Substitutions in an antibody Fv against an acyl-CoA thioesterase

The target is an acyl-CoA thioesterase from Chloroflexota: MSKYRFYHPIEVRYGDLDPQGHVNNARYLTYMEQARVGYLRRVGLWDGRSFLDIGIIIAEARVTFKRPIHLGQPVRVGVRIPKLGNKSFRMTYRIEDAETGDLLAEGETVQVCYDYHTGQTTPIPEAWRVKIAAFEGIPPREG

The starting Fv is: VH: QVQLVQSGAEVKKPGASVKVSCKAFGYTFLYRATHWVRQAPGQGLEWVGWIRPYDGRTNYAQKFQGRVTMTRDTSISTAYMELSRLRSDDTAVYYCARLGPSNPYAYIWGQGTMVTVSS VL: DIQMTQSPSSVSASVGDRVTIACRASESVVMMLNWYQQRPGKAPQLLIYAADQLESGVPSRFSGSGSGTDFTLTINSLQPEDFATYYCQQFLIYEWTFGGGTKLEIK

Here is the predicted structure of the unmutated complex.
């Protein structure tokens, strides 16, 4: 079974396509971002009100392309957090066809907790550790 | 306007085959599967399988493996389900369903095709 | 495959009642669970998608909840048009399975 406990649907739009009729490579990062925000809302890490309350920055992003994505294709993005660090955590992404299960791309991002008011990195907040650990079924701390 | 229009009712004898069609109007055909679901009189819904028109890939419920064949004709945006070696318990309404244009979880359904298998 | 167990198989209720219908999956379907209403002689109509999202045009007296293996459809304050059969459906594993249905009858 899939390790993902959260999926976010993606509407592939005409403007996402390159001249060959496939989704442009840069758009995969946009799909991952949409799914990441959806994850934060589902887990209860962000209530959707103030962007200053999303206390993370993206330090790294990686996409591995497997198959092209076409207009009209039903795409969904699985998002999970396999473990938590001190100030940072990795998210993994599975971009797939929602009907066939075909793997279209894989992704990873490294999120660093960040206080936008002070401009400084912070440890992962305790509330985040508890909620992510409960949702993912992982330890709140490595150990 | 997106809609699915199915072929008309069929009456068949045991041992025969039936082929039901489902034509999609007003939306993309190639990259969305056409699912088939049946419902025997007074019974629940039973998934038969899907076909993806782009490449003709299929996925059949185990119960129907070896008896069902799904095909499509992309030039007329039509999917087909053929069920062979019919039995009386294949009597059912057969529906097609496809993902709608807006909500990525919402399927639209055809009107249904009654298939009656009787001696 | 993923088996969907729906209960009760039927319920008799009056206009104005609250009714709760349960659906249990044999293994996690995450939130990939739809609820349908079916009137006699008609195709199923979507009520709730992704476990708890109300489809456009569906009255707010319908609500869904749950994730993983246990899901609930609730109808608050039944109306005469709500007497129908209700099905849950999972679509996680790329082959669909449906609950056995719950027939809601007027008392």
């Amino acid at each position: 079974m899939s390790k993902y406990r959260f999926y976010h649907p993606i509407e592939v739009r005409y403007g996402d396509l390159d001249p060959q009729g496939h989704v442009n490579n840069a758009r995969y990062l946009t799909y991952m971002e949409q799914a990441r925000v959806g994850y934060l809302r589902r887990v209860g890490l962000w209530d959707g009100r103030s962007f200053l309350d999303i206390g993370i920055i993206i330090a790294e992003a990686r996409v591995t392309f497997k198959r092209p994505i076409h207009l009209g294709q039903p795409v969904r993005v699985g998002v999970r957090i396999p473990k938590l660090g001190n100030k940072s955590f990795r998210m993994t992404y599975r971009i797939e066809d929602a009907e066939t299960g075909d793997l279209l791309a894989e992704g990873e991002t490294v999120q660093v907790c960040y206080d936008y008011h002070t401009g400084q990195t912070t440890p992962i907040p305790e509330a985040w550790r508890v909620k992510i650990a409960a949702f993912e079924g992982i330890p709140p701390r490595e150990g | 306007q997106v809609q699915l229009v199915q072929s008309g009712a069929e009456v068949k004898k045991p041992g025969a085959s039936v082929k039901v069609s489902c034509k999609a109007f007003g939306y993309t055909f190639l990259y969305r599967a056409t699912h088939w679901v049946r419902q025997a009189p007074g019974q629940g819904l039973e998934w038969v399988g899907w076909i993806r028109p782009y490449d003709g890939r299929t996925n059949y419920a185990q119960k129907f493996q070896g008896r069902v064949t799904m095909t499509r004709d992309t030039s007329i945006s039509t999917a087909y389900m053929e069920l062979s070696r019919l039995r009386s318990d294949d009597t059912a309404v057969y529906y097609c369903a496809r993902l709608g244009p807006s909500n990525p979880y919402a399927y639209i359904w055809g009107q249904g095709t009654m298939v009656t298998v009787s001696s | 495959d993923i088996q969907m167990t729906q209960s009760p198989s039927s319920v008799s209720a009056s206009v104005g009642d609250r009714v709760t219908i349960a659906c249990r999956a044999s293994e996690s379907v995450v939130m990939m669970l739809n609820w349908y209403q079916q009137r006699p002689g008609k195709a199923p109509q979507l009520l709730i998608y992704a476990a708890d999202q109300l489809e456009s045009g569906v009255p707010s007296r319908f609500s869904g909840s749950g994730s993983g293996t246990d899901f609930t459809l609730t109808i608050n304050s039944l109306q005469p048009e709500d007497f129908a059969t209700y099905y849950c459906q999972q679509f996680l594993i790329y082959e669909w399975t449906f609950g056995g249905g719950t027939k809601l009858e007027i008392k």

The target site combines strands carrying Tyr7, Pro9 and Arg76 with loops that include His70 to Pro74 and Ala98 to Asp102. Binder residues are marked VH or VL, and unmarked residues are the target's. Numbering is sequential along each chain. All structures and outcomes come from computational prediction, and none is measured.

1. Problem: What does VH Y107F do in CDR-H3? Solution: The modelled interface deteriorates sharply. VH Tyr107 hydrogen-bonds to Glu99, and the mutant cannot be placed reliably. Phenylalanine lacks only the hydroxyl, which suggests that this bond matters. The start remains the working design.

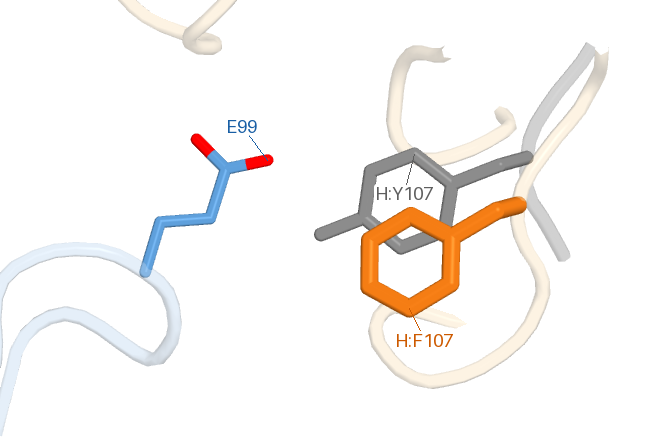
VH Y107F beside Glu99, with the old side chain gray, the new one orange and target residues blue. The close-ups each come from a single predicted structure, whose polar contacts are dashed; the text goes by what most predictions agree on, which may be fewer bonds.

2. Problem: How does VH R32F fare in CDR-H1? Solution: It is computed to be strongly unfavorable and is dropped. VH Arg32 rests against Gly72 and hydrogen-bonds to its backbone. Phenylalanine cannot donate that bond, a plausible cause, although the mutant's placement is uncertain.

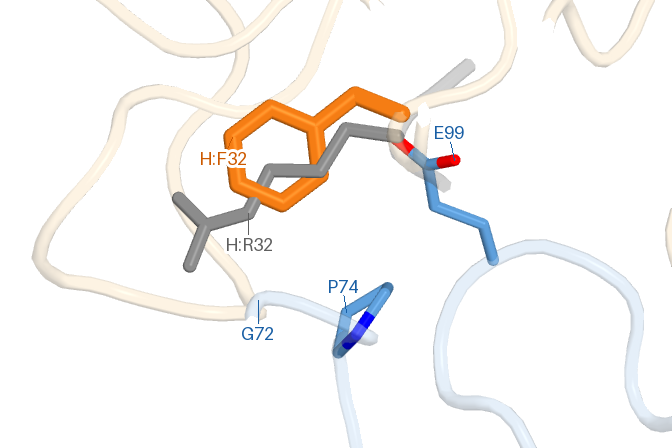
VH R32F with Gly72, Pro74 and Glu99.

3. Problem: What follows from VH R57T in CDR-H2? Solution: It is predicted to impair binding, so arginine stays. VH Arg57 forms a salt bridge with Asp102, which short, neutral threonine presumably cannot replace. The mutant yields no dependable binding geometry.

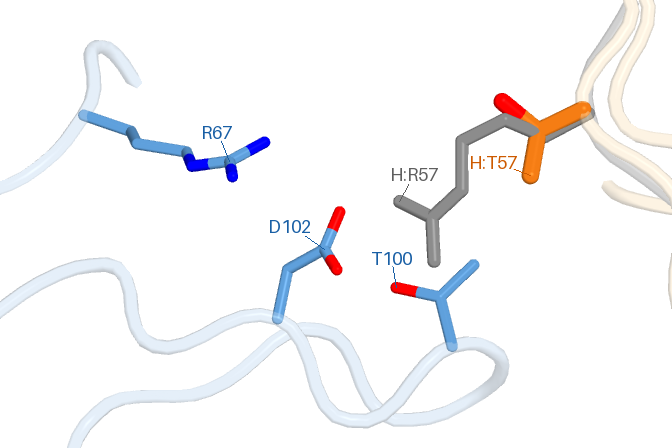
VH R57T with Arg67, Thr100 and Asp102.

4. Problem: What about VL V30G in CDR-L1? Solution: The modelled interface is essentially unchanged, and valine stays. VL Val30 lies against Arg5, whereas glycine only grazes it, so this contact seems to contribute little.

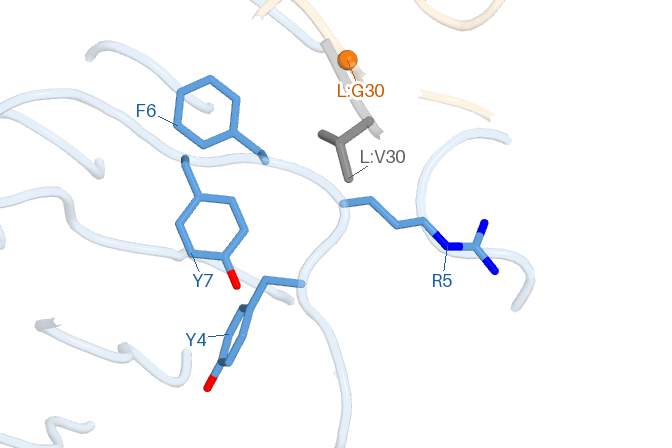
VL V30G with Tyr4, Arg5, Phe6 and Tyr7.

5. Problem: What is the effect of VH P104I in CDR-H3? Solution: It is predicted to improve binding and enters the working design. Both residues contact Pro9. Elsewhere, VH Phe29 gains packing against Leu71 and Gly72, while VH Ala33 loses its packing against Glu99. Removing proline's backbone constraint may let the Fv settle differently while keeping a nonpolar partner for Pro9.

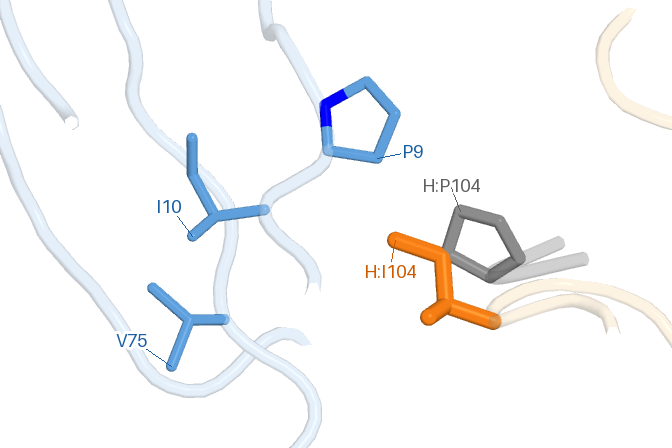
VH P104I with Pro9, Ile10 and Val75.

6. Problem: How does VH F29Q in CDR-H1 compare? Solution: It is computed to be neutral and is not adopted. Phenylalanine touches Leu71 and Gly72, and glutamine only Gly72. The aromatic ring and its Leu71 contact therefore appear dispensable.

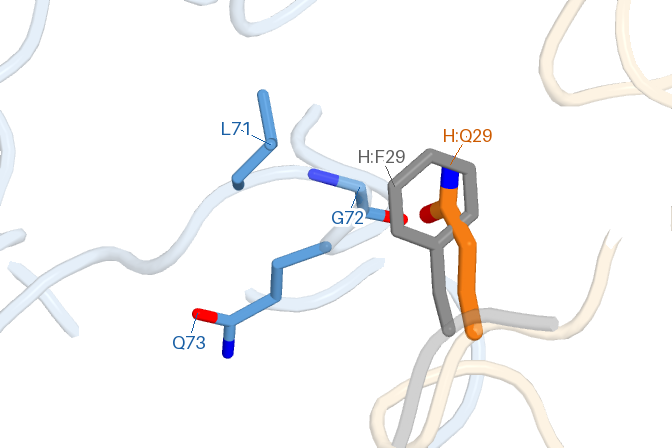
VH F29Q with Leu71, Gly72 and Gln73.

7. Problem: What happens with VH R57G? Solution: It is expected to reduce affinity greatly and is set aside. Glycine loses the Asp102 salt bridge and makes no lasting contact. Among other shifts, VH Phe29 loses its packing and VH Tyr31 its hydrogen bond to His70. As with threonine, arginine seems worth keeping despite the nearby positive charge of Arg67.

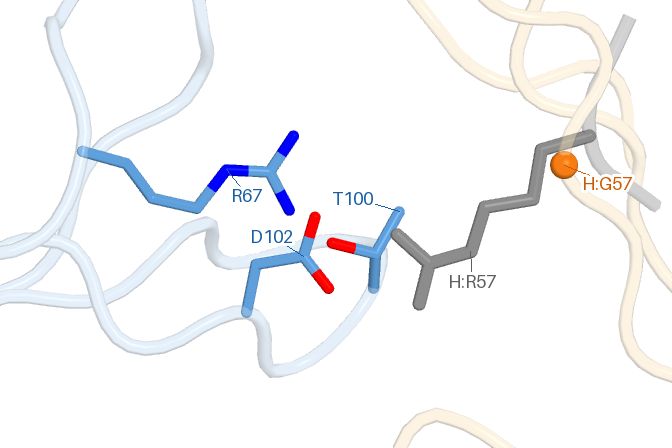
VH R57G with Arg67, Thr100 and Asp102.

8. Problem: Where does VL E27Y in CDR-L1 lead? Solution: The modelled interface deteriorates markedly, so glutamate stays. Tyrosine packs against Met1, which glutamate only brushes, while VH Phe29 loses packing with Leu71 and VH Arg32 with Gly72. These small shifts do not readily explain so large an effect.

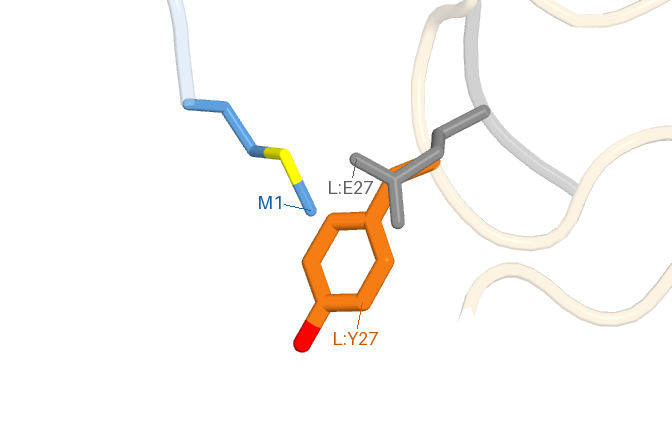
VL E27Y beside Met1.

9. Problem: What does VH Y31W do in CDR-H1? Solution: Predicted binding holds level, and tyrosine is retained. Both rings lie against His70 and Gln73, but only tyrosine hydrogen-bonds to His70. Aromatic packing may be enough here.

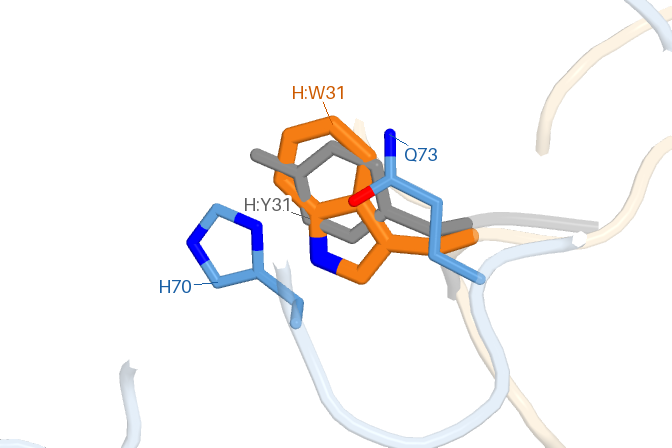
VH Y31W with His70 and Gln73.

10. Problem: How does VH Y107N fare? Solution: It is predicted to impair binding severely and is discarded. Tyrosine bonds to Glu99, whereas this mutant finds no convincing fit. Asparagine can donate hydrogen bonds but is much shorter. Together with phenylalanine, it suggests that the position needs both a donor and reach.

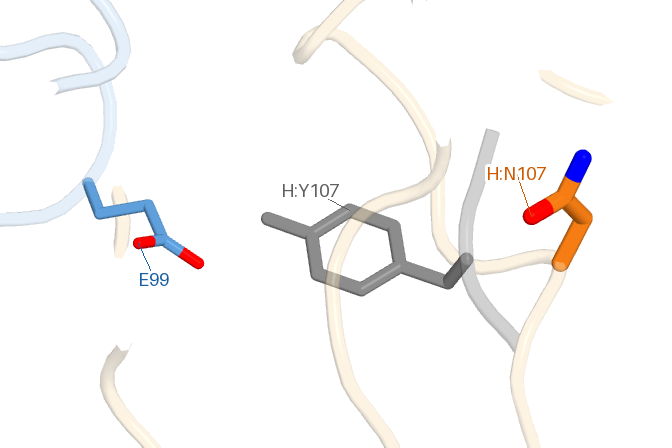
VH Y107N laid onto the earlier design's pose, beside Glu99.

11. Problem: What comes of VH W50A + VH L99W + VH I104L? Solution: The combination is computed to be unfavorable and is not kept. VH Ala50 gives up tryptophan's contact with Thr100. VH Trp99 keeps Pro74, adds packing with Ala98 and Glu99, and hydrogen-bonds to Glu99, while VH His35 loses its own bond to that residue. VH Leu104 keeps Pro9 and adds Ile10, but VH Phe29 loses its packing. The losses may outweigh the gains, though no single substitution can be blamed.

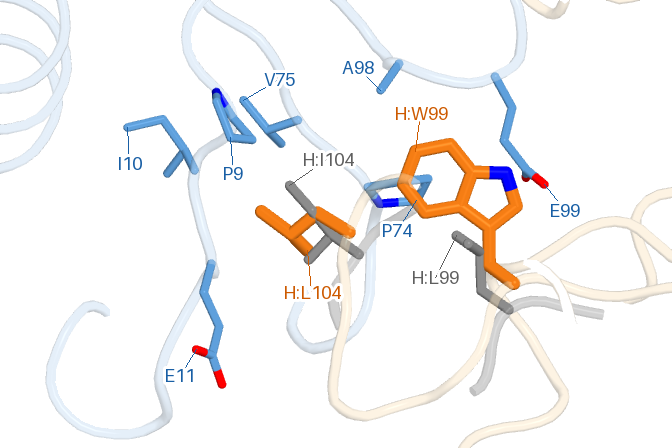
VH L99W + VH I104L with Pro9, Ile10, Pro74, Ala98 and Glu99.

12. Problem: What about VH F29N + VH Y105V + VL Y94P? Solution: The modelled interface improves, and this mutant becomes the working design. VH Asn29 keeps Gly72 but releases Leu71, and VH Val105 scarcely reaches Pro9, where tyrosine packs. In CDR-L3, VL Pro94 retains Glu99 and Thr100 but gives up Ala98, Gly101 and the hydrogen-bonded Glu96. Elsewhere, VH Ile104 gains Ile10 and VL Met32 gains Arg76. The contacts do not clearly explain the result. Proline may steady its loop, but its effect is not isolated.

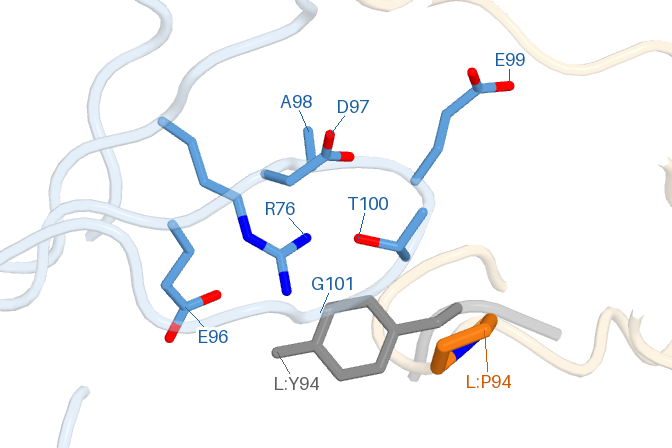
VL Y94P with Arg76 and the stretch from Glu96 to Gly101.

13. Problem: How does VL V29I + VL M31N + VL P94G compare? Solution: It is expected to reduce affinity and is left behind. Neither residue at VL 29 holds a contact with the target. VL Met31 skims Tyr7 and Arg42, and asparagine only Tyr7. VL Gly94 loses most of proline's contact with Glu99 and Thr100, and VL Met32 loses Arg76. A looser CDR-L3 is one possible cause, but the substitutions cannot be separated.

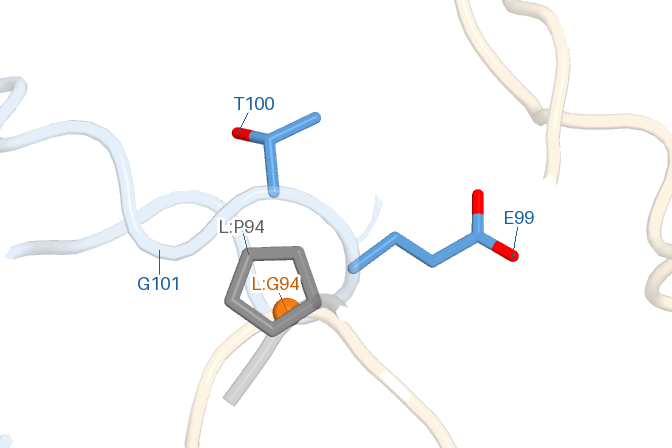
VL P94G with Glu99, Thr100 and Gly101.

14. Problem: What is the effect of VL M32E in CDR-L1? Solution: It is computed to make little difference, and methionine stays. Glutamate only grazes Tyr7 and Arg76, against which methionine packs. A new contact between VL Leu92 and Tyr7 may compensate.

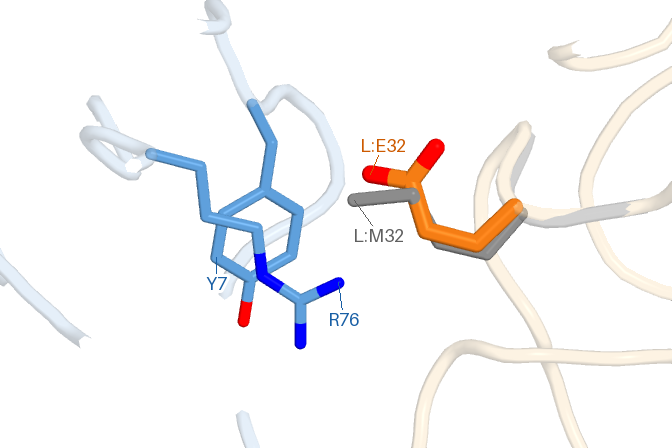
VL M32E with Tyr7 and Arg76.

15. Problem: What happens with VH V105Y in CDR-H3? Solution: It is expected to enhance affinity and is carried forward. Tyrosine restores the packing against Pro9, and VH Ile104 trades Ile10 for Pro74. Aromatic rings often stack well on proline, which probably helps here. The gain in mutant 12 thus likely comes from one or both of its other substitutions.

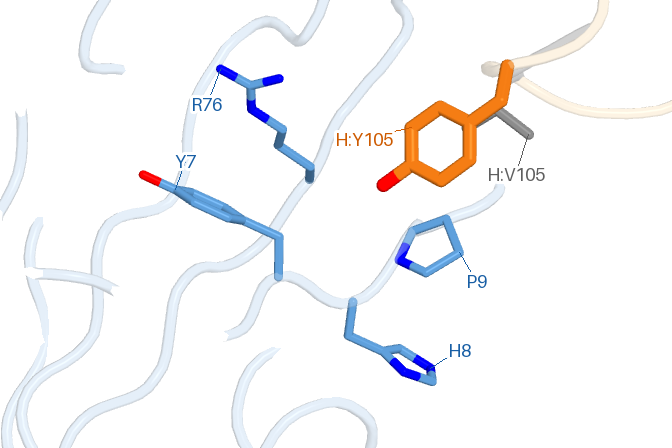
VH V105Y with Tyr7, His8, Pro9 and Arg76.

Mutant 15 is the best design overall. It differs from the start by VH F29N + VH P104I + VL Y94P, has a confidently modelled interface, and is predicted to bind far better than the start.

Its sequence is: VH: QVQLVQSGAEVKKPGASVKVSCKAFGYTNLYRATHWVRQAPGQGLEWVGWIRPYDGRTNYAQKFQGRVTMTRDTSISTAYMELSRLRSDDTAVYYCARLGPSNIYAYIWGQGTMVTVSS VL: DIQMTQSPSSVSASVGDRVTIACRASESVVMMLNWYQQRPGKAPQLLIYAADQLESGVPSRFSGSGSGTDFTLTINSLQPEDFATYYCQQFLIPEWTFGGGTKLEIK

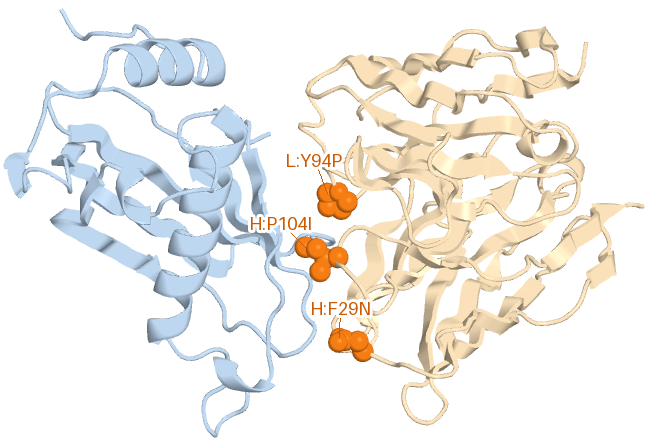
The final complex, with the target pale blue, the binder pale orange and side chains that differ from the start as orange spheres.

What, then, does this target want? The predictions favor polar partners for its loops. Glu99 takes hydrogen bonds from VH Tyr107, VH His35 and the VH Ala33 backbone, with tyrosine strongly preferred at VH 107. Arginine is favored at VH 57 to pair with Asp102, and at VH 32 to bond with the Gly72 backbone.

Around Pro9, the predictions favor packing by isoleucine at VH 104 and tyrosine at VH 105. VH Asn29 and VL Pro94 are supported only as a pair, while VH 31, VL 30 and VL 32 tolerate the substitutions tried. The predictions argue against removing or shortening the polar anchors, against tyrosine at VL 27, and against assuming that added contacts alone make a better interface.